Minibinder mutants against a DUF1289 protein

The target is the DUF1289 domain-containing protein from Halomonas kenyensis.

Target sequence: MCSRIASPCVGLCSTTLGDPVCRGCQRTDEEITAWPGLSVRQRENRMAELDSLRVRVAGRFLRVVDEARLEEQMRRHRIRYRADQPALSRAVELLRVGRDRIREIGHYGLEPAAGAAGYSAAELHARMSEQLLEEASARRCNLHRDLSSSGCSRS

Starting binder sequence: QDEAAREMMREFKSFMREIRERHRREGLSKKQVLRLMKEAEREMEKKFDYDDIKHMFWANFRKVLQ

Predicted complex (target, then binder):
Amino acid sequence: MCSRIASPCVGLCSTTLGDPVCRGCQRTDEEITAWPGLSVRQRENRMAELDSLRVRVAGRFLRVVDEARLEEQMRRHRIRYRADQPALSRAVELLRVGRDRIREIGHYGLEPAAGAAGYSAAELHARMSEQLLEEASARRCNLHRDLSSSGCSRS
Amino acid sequence: QDEAAREMMREFKSFMREIRERHRREGLSKKQVLRLMKEAEREMEKKFDYDDIKHMFWANFRKVLQ
């Protein structure tokens, strides 16, 4: 019987061949490759970084006003989430999956943040996806700069 | 478990090394590299319970072609 190896994949990742960051999970190409070899603590730290990125971006567009309702609706629609995943991070996946079917985000325990009123679920997802890609790409650049500085000095 | 992950990483690196070497030797097409990667993915999926195996190969696809 094979042991399950944990990953932060919360659904179908929409990575094209060789993209530098995954649009679905925001991990870099290097993180995806190295993930199984990370220690439990290293994986937990990277999961926290990714959740923080998602919370920061989603919080620009959404507020979670009923966490129990959000969880109930995600379970009803069989949308996967981690037990330790923050509610705003869960909302990112909810909007990705349901962007074309959700008519009222209030049904899911969400409200628009200030300045985001009037957007459809699809418009919210599109805007969030744009910023998630920007922030994930910037994170990748920062990780490369840190490694380049460190690796060049030591090699 | 950490041991299963280490074994999986060893196998992944072995498949990648073999595909890169064969490409270097034979000048494989893009389709041939994808075929080899899909074959390796299937072999690893038989042995390991990890839902991200496909992404590991896809993240490295362009590096093989370079």

The effect of each edit is inferred from structure prediction, so all structures and outcomes here are computed rather than measured.

The first mutant puts isoleucine in place of Met8, glutamate in place of Phe12 and tyrosine in place of Phe61. The calculation disfavors it, and the starting binder remains the parent. In helix 1, Met8 lies against target Ile5 and Pro36 and Phe12 against target Thr33, while Phe61 in helix 3 meets target Leu17. The mutant has no reliable placement, so which edit matters is unclear.

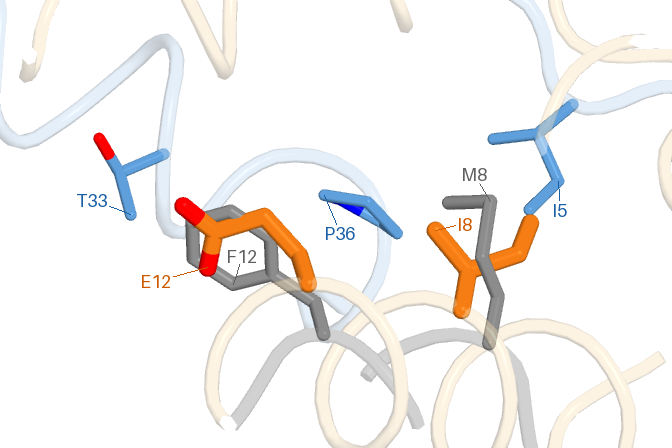
Met8 to isoleucine and Phe12 to glutamate near target Ile5, Thr33 and Pro36, with old side chains gray, new ones orange and target residues blue. Throughout, dashed lines are the polar contacts of just the one model drawn; the text goes by what most predictions agree on, which may be fewer bonds.

Asparagine in place of Lys63, in helix 3, is expected to hurt badly. The lysine only grazes target Asp29, yet the mutant cannot be positioned with confidence. Losing a positive charge near that acid may be the reason.

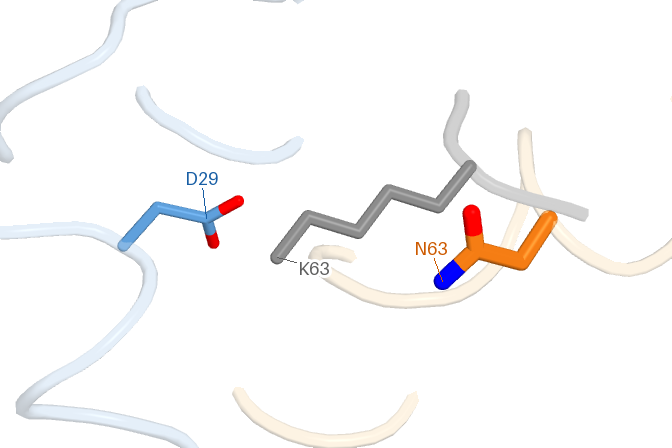
Lys63 to asparagine, with target Asp29.

Glutamine in place of both Asp49 and Asp51, with lysine in place of Phe61, is disfavored. Both aspartates, in the loop before helix 3, form salt bridges with target Arg4, and Asp49 also makes a backbone hydrogen bond to target Ile5. The neutral glutamines rest instead on target Cys2 and Ser7, and Lys61 lets go of target Leu17. Either the lost charge pairing or the lost nonpolar contact could be responsible.

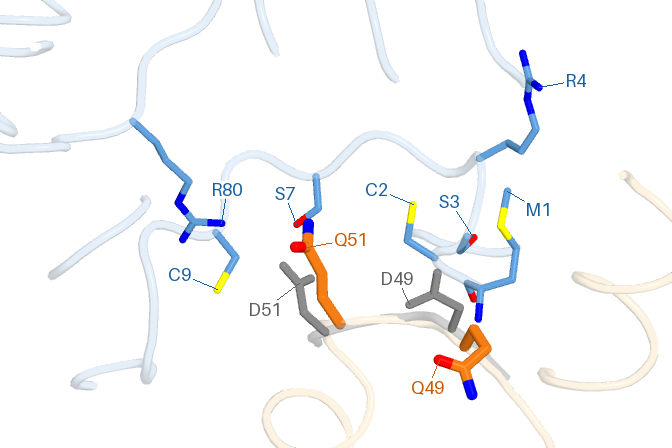
Asp49 and Asp51 to glutamine, with target residues including Cys2, Arg4 and Ser7.

The calculation also disfavors glycine in place of Asp52, in the same loop. The aspartate pairs with target Arg27, and the mutant has no dependable binding mode. Glycine removes the charge and makes the backbone more flexible, and both may contribute.

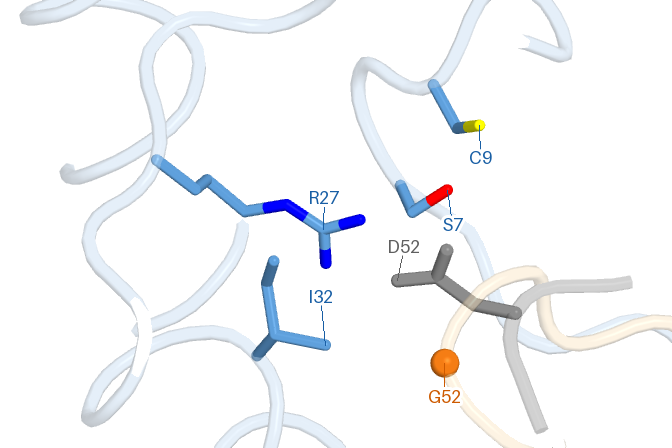
Asp52 to glycine, with target Ser7, Cys9, Arg27 and Ile32.

Alanine in place of Glu41, glutamate in place of Asp52 and tyrosine in place of Trp58 are together expected to help, and this mutant becomes the parent. Glu52, one carbon longer than aspartate, keeps the salt bridge to target Arg27 while adding a hydrogen bond to target Ser7 and contact with target Cys9. Tyr58 rests on target Thr16, whereas the tryptophan lay on target Leu17 and bonded through its backbone to target Gly18. Position 41, in helix 2, has no lasting contact either way. The longer acid is a plausible source of the gain, but it is not tested alone.

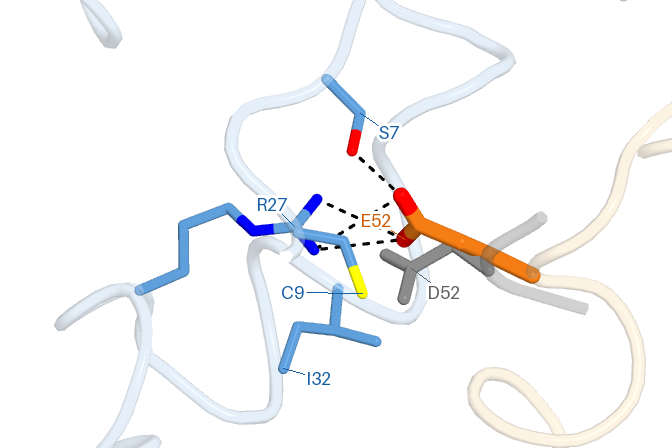
Asp52 to glutamate, with target Ser7, Cys9, Arg27 and Ile32.

Arginine in place of Lys46, in helix 2, makes no real difference to the calculation, and the parent stays. The charge is conserved, and neither side chain holds a contact with the target.

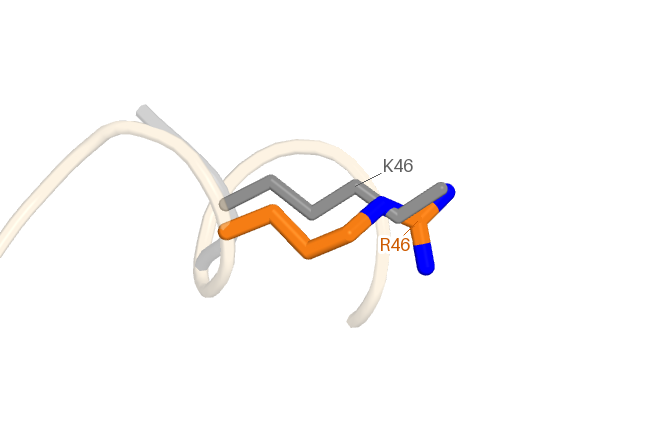
Lys46 to arginine, with no target residue near enough to draw.

Phenylalanine in place of Tyr50, tyrosine in place of Met56 and arginine in place of Ala59 are strongly disfavored. Loop residue 50 keeps target Ile5 but trades target Pro36 for Trp35. In helix 3, Tyr56 bonds to the backbone of target Ile32, and Arg59 adds a salt bridge to target Asp29 and hydrogen bonds to target Thr15 and Thr33. However, binder Phe12, Met56 and Asn60 all lose their parental contact with target Thr33. The bulkier side chains may push the binder out of a better fit despite the new bonds.

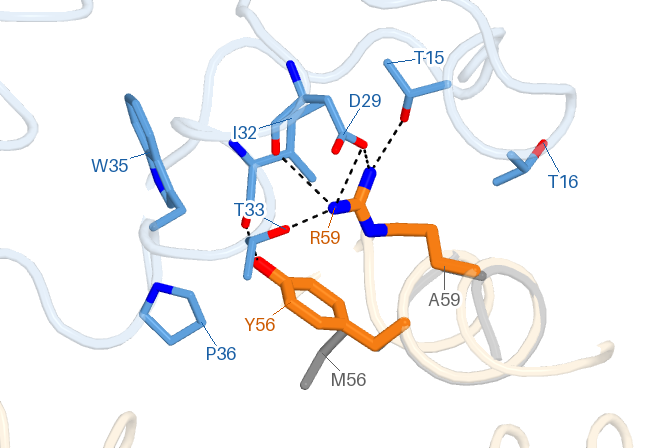
Ala59 to arginine and Met56 to tyrosine near target Asp29, Ile32, Thr33 and Pro36, with the old binder overlaid on the new pose.

With alanine in place of Asp49, the prediction is essentially unchanged and the parent is retained. The salt bridge to target Arg4 disappears and nothing replaces it, so that pairing appears dispensable in this parent.

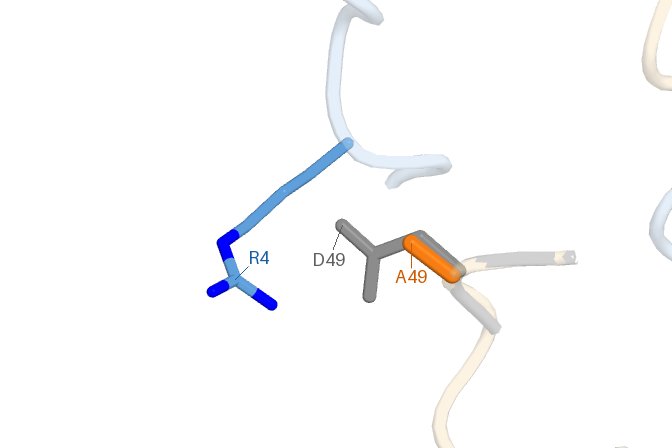
Asp49 to alanine, with target Arg4.

Glutamine in place of Met8 is expected to hurt severely. The methionine covers target Pro36, and the mutant finds no reliable pose. Glutamine is similar in length but ends in a polar amide, which probably suits the nonpolar proline ring poorly.

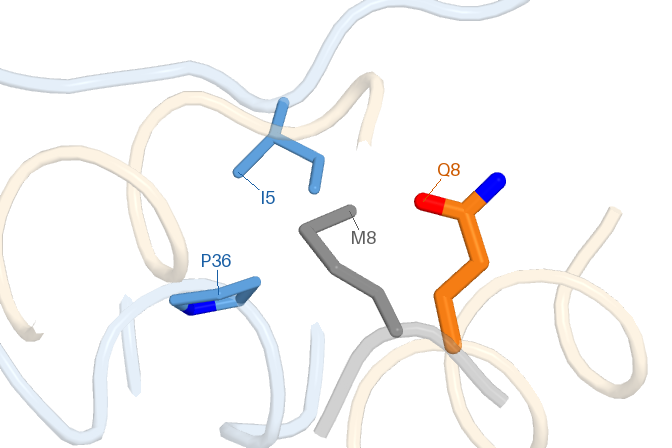
Met8 to glutamine near target Ile5 and Pro36, with the mutant overlaid on the parent's pose.

The calculation strongly disfavors isoleucine in place of Tyr50, serine in place of Asn60 and lysine in place of Arg62. Ile50 still meets target Ile5 but no longer reaches target Pro36. In helix 3, the shorter Ser60 loses asparagine's hydrogen bond to target Thr33, while Lys62 stays against target Gly18 as the arginine did. The shortening at 50 and 60 is a likely cost, though the shares cannot be separated.

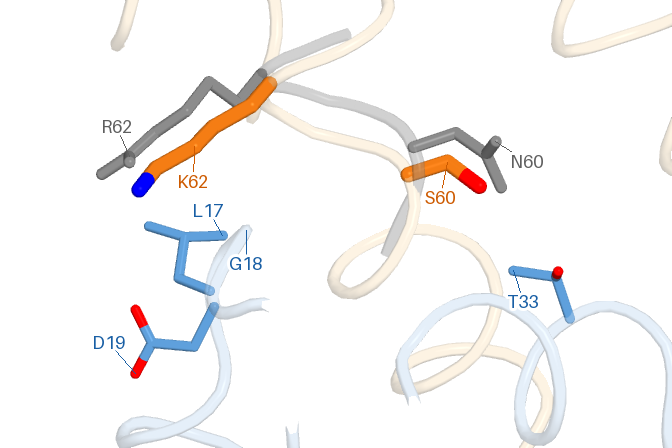
Arg62 to lysine and Asn60 to serine, with target Leu17, Gly18, Asp19 and Thr33.

Lysine in place of Glu45, in helix 2, is favored by the calculation and is carried forward as the new parent. Neither residue keeps a contact with the target. Elsewhere, binder Tyr58 gains contact with target Leu17 and a backbone hydrogen bond to target Gly18, and binder Ala59 settles against target Ile32. The charge reversal may act indirectly on how helix 3 sits, but the contacts do not show how.

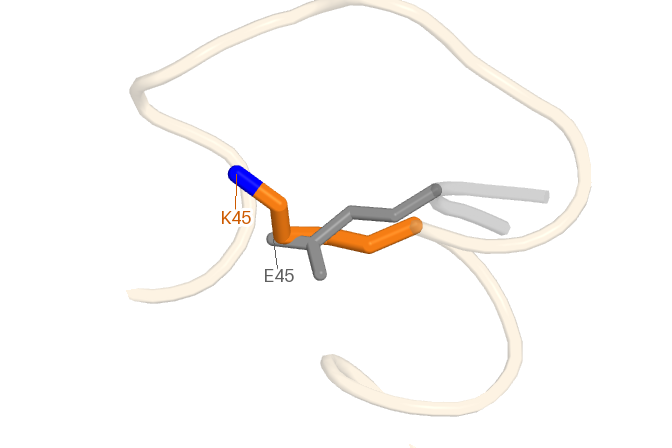
Glu45 to lysine, with no target residue near enough to draw.

Isoleucine in place of Leu34, in helix 2, comes out about level with the parent and is not kept. Both isomers give target Leu17 a nonpolar partner. The salt bridge from binder Lys63 to target Asp29, present in this parent, drops out without evident cost, so that exact pairing may not be essential.

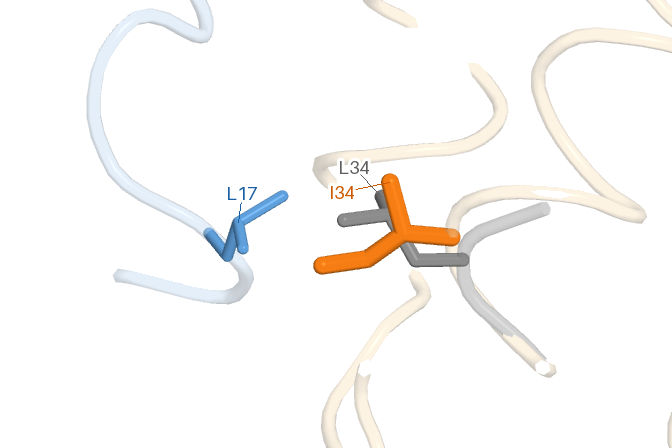
Leu34 to isoleucine, with target Leu17.

Lysine in place of Arg20, tyrosine in place of His23 and glycine in place of Asp49 are expected to hurt. The two helix 1 positions stay clear of the target, and residue 49 only brushes the target's N-terminal stretch before and after. Binder Met8, Phe48 and Tyr50 pick up target Cys2, while Tyr58 and Ala59 lose the contacts gained with Lys45. This may be a poor exchange, though no single edit can be blamed.

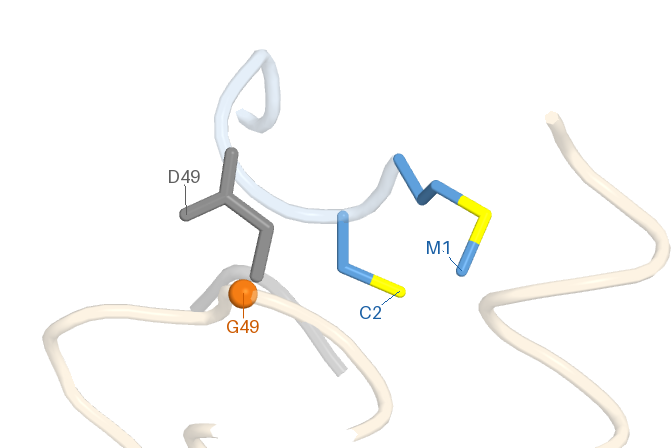
Asp49 to glycine, with target Met1 and Cys2.

Glutamine in place of Phe12 is disfavored by the calculation. The aromatic ring lies against target Thr33, which glutamine hardly reaches. Binder Tyr58 and Phe61 also come away from target Leu17, suggesting that the ring helps seat the binder as a whole.

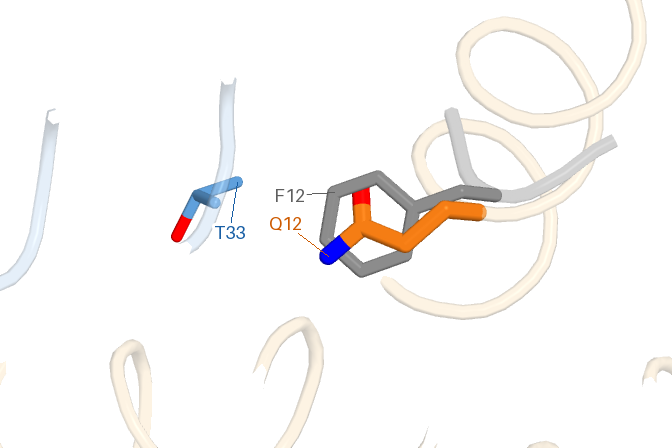
Phe12 to glutamine, with target Thr33.

A large setback is expected from tyrosine in place of Glu52, glutamate in place of His55 and glutamine in place of Met56. In the parent, Glu52 engages target Ser7, Cys9 and Arg27, His55 in helix 3 rests on target Cys13, and Met56 covers target Thr33 and Pro36. The mutant cannot be placed confidently, perhaps because it gives up both a charge pair and nonpolar packing.

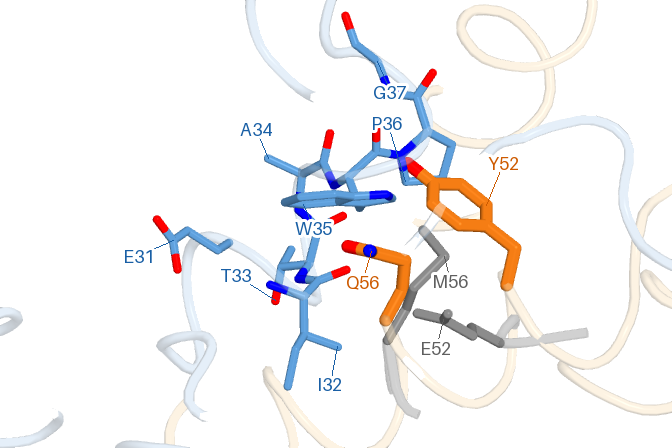
Glu52 to tyrosine and Met56 to glutamine near target Ile32, Thr33 and Pro36, with the mutant overlaid on the parent's pose.

Arginine in place of Ala41, glutamate in place of Asp49 and tyrosine in place of Phe61 are heavily disfavored. Position 41 still has no stable contact. Glu49 lies on target Arg4 and makes backbone hydrogen bonds to target Ser3 and Ile5, where aspartate made only glancing contact. But Tyr61 leaves target Leu17, binder Tyr58 loses its bond to target Gly18, and binder Ala59 leaves target Ile32. Again, gains at the target's N-terminus seem not to repay losses along helix 3.

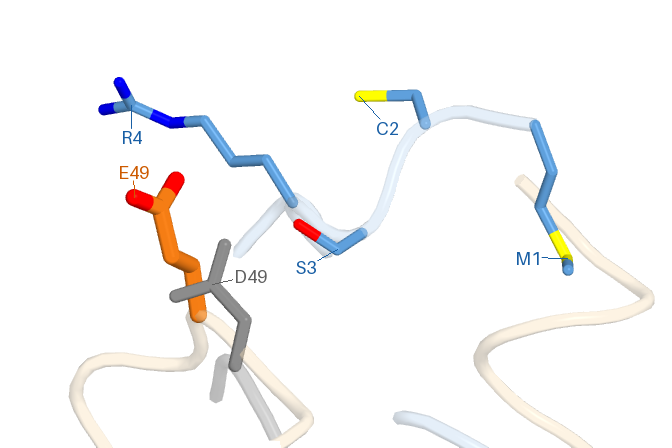
Asp49 to glutamate, with target Met1, Cys2, Ser3 and Arg4.

Leucine in place of Met8, serine in place of Phe12 and histidine in place of Tyr50 are expected to hurt greatly. The original side chains together cover target Ile5, Thr33 and Pro36, and the mutant has no trustworthy pose. Reshaping this cover and making it smaller and more polar is a plausible cause.

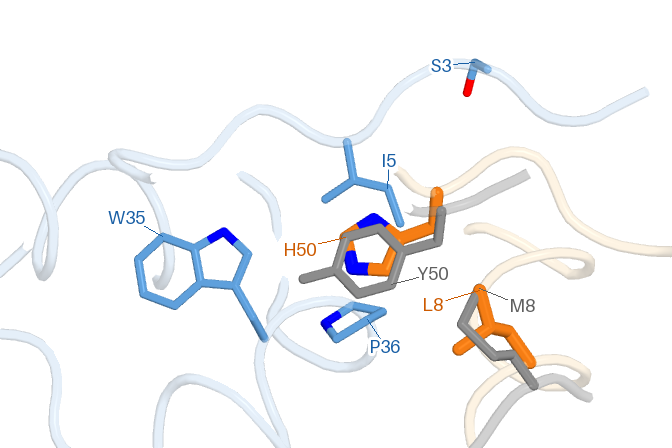
Tyr50 to histidine and Met8 to leucine, with target Ser3, Ile5, Trp35 and Pro36.

Threonine in place of Met9, isoleucine in place of Glu52 and histidine in place of Asn60 are strongly disfavored by the calculation. In the parent, Met9 in helix 1 lies on target Pro36 and Gly37, Glu52 pairs with target Arg27, and Asn60 bonds to target Thr33. No confident complex emerges, so the separate effects are unknown.

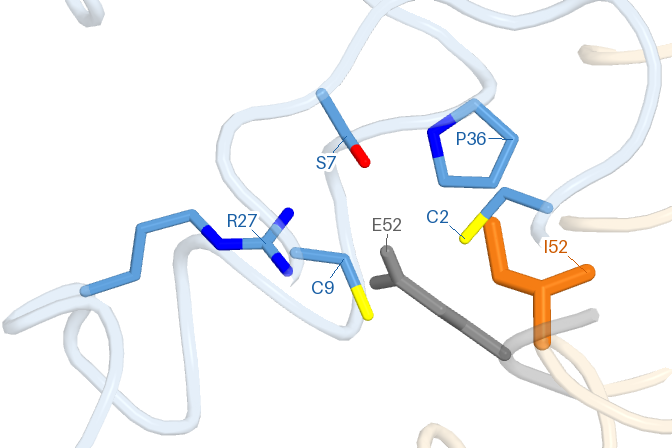
Glu52 to isoleucine, with target Cys2, Ser7, Cys9, Arg27 and Pro36.

The best design overall carries alanine in place of Glu41, lysine in place of Glu45, glutamate in place of Asp52 and tyrosine in place of Trp58. The calculation favors it greatly over the starting binder and models its interface with confidence.

Final binder sequence: QDEAAREMMREFKSFMREIRERHRREGLSKKQVLRLMKEAAREMKKKFDYDEIKHMFYANFRKVLQ

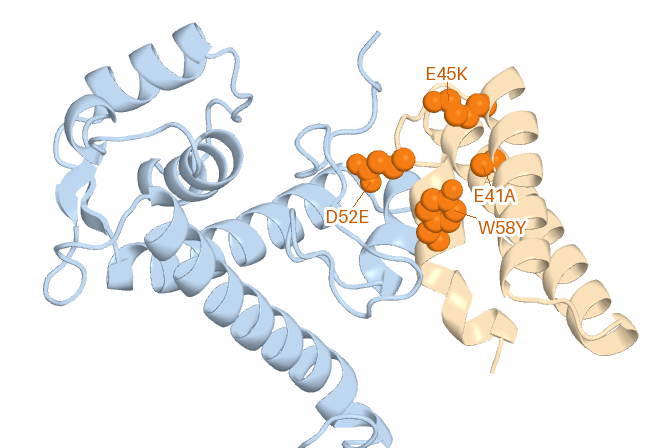
The whole final complex, with the target pale blue, the binder pale orange and side chains that differ from the start as orange spheres.

For this target, the predictions favor a largely nonpolar cover over its Ile5, Thr33, Pro36 and Gly37, supplied by binder Met8, Met9, Phe12, Tyr50 and Met56. Single edits support this at 8 and 12, where glutamine is disfavored. Target Leu17 is met by a second hydrophobic group: leucine or isoleucine at binder position 34, Tyr58 and Phe61. Binder His55 rests on target Cys13, and the small Ala59 fits against target Asp29 and Ile32.

Among polar residues, the predictions favor an acid at binder position 52 facing target Arg27, with glutamate also reaching target Ser7 and Cys9. They also favor keeping binder Asn60 at target Thr33, Arg62 at target Leu17, Gly18 and Asp19, and Lys63 near target Asp29, although only the lysine is tested alone. Away from the interface, lysine is preferred to glutamate at binder position 45, while the acid at 49 appears optional. The changes to avoid are polar residues in the nonpolar patches, loss of charge at 52 or 63, and combinations that add contacts, whether through bulk at 56 and 59 or at the target's N-terminus, while loosening helix 3 from its existing partners.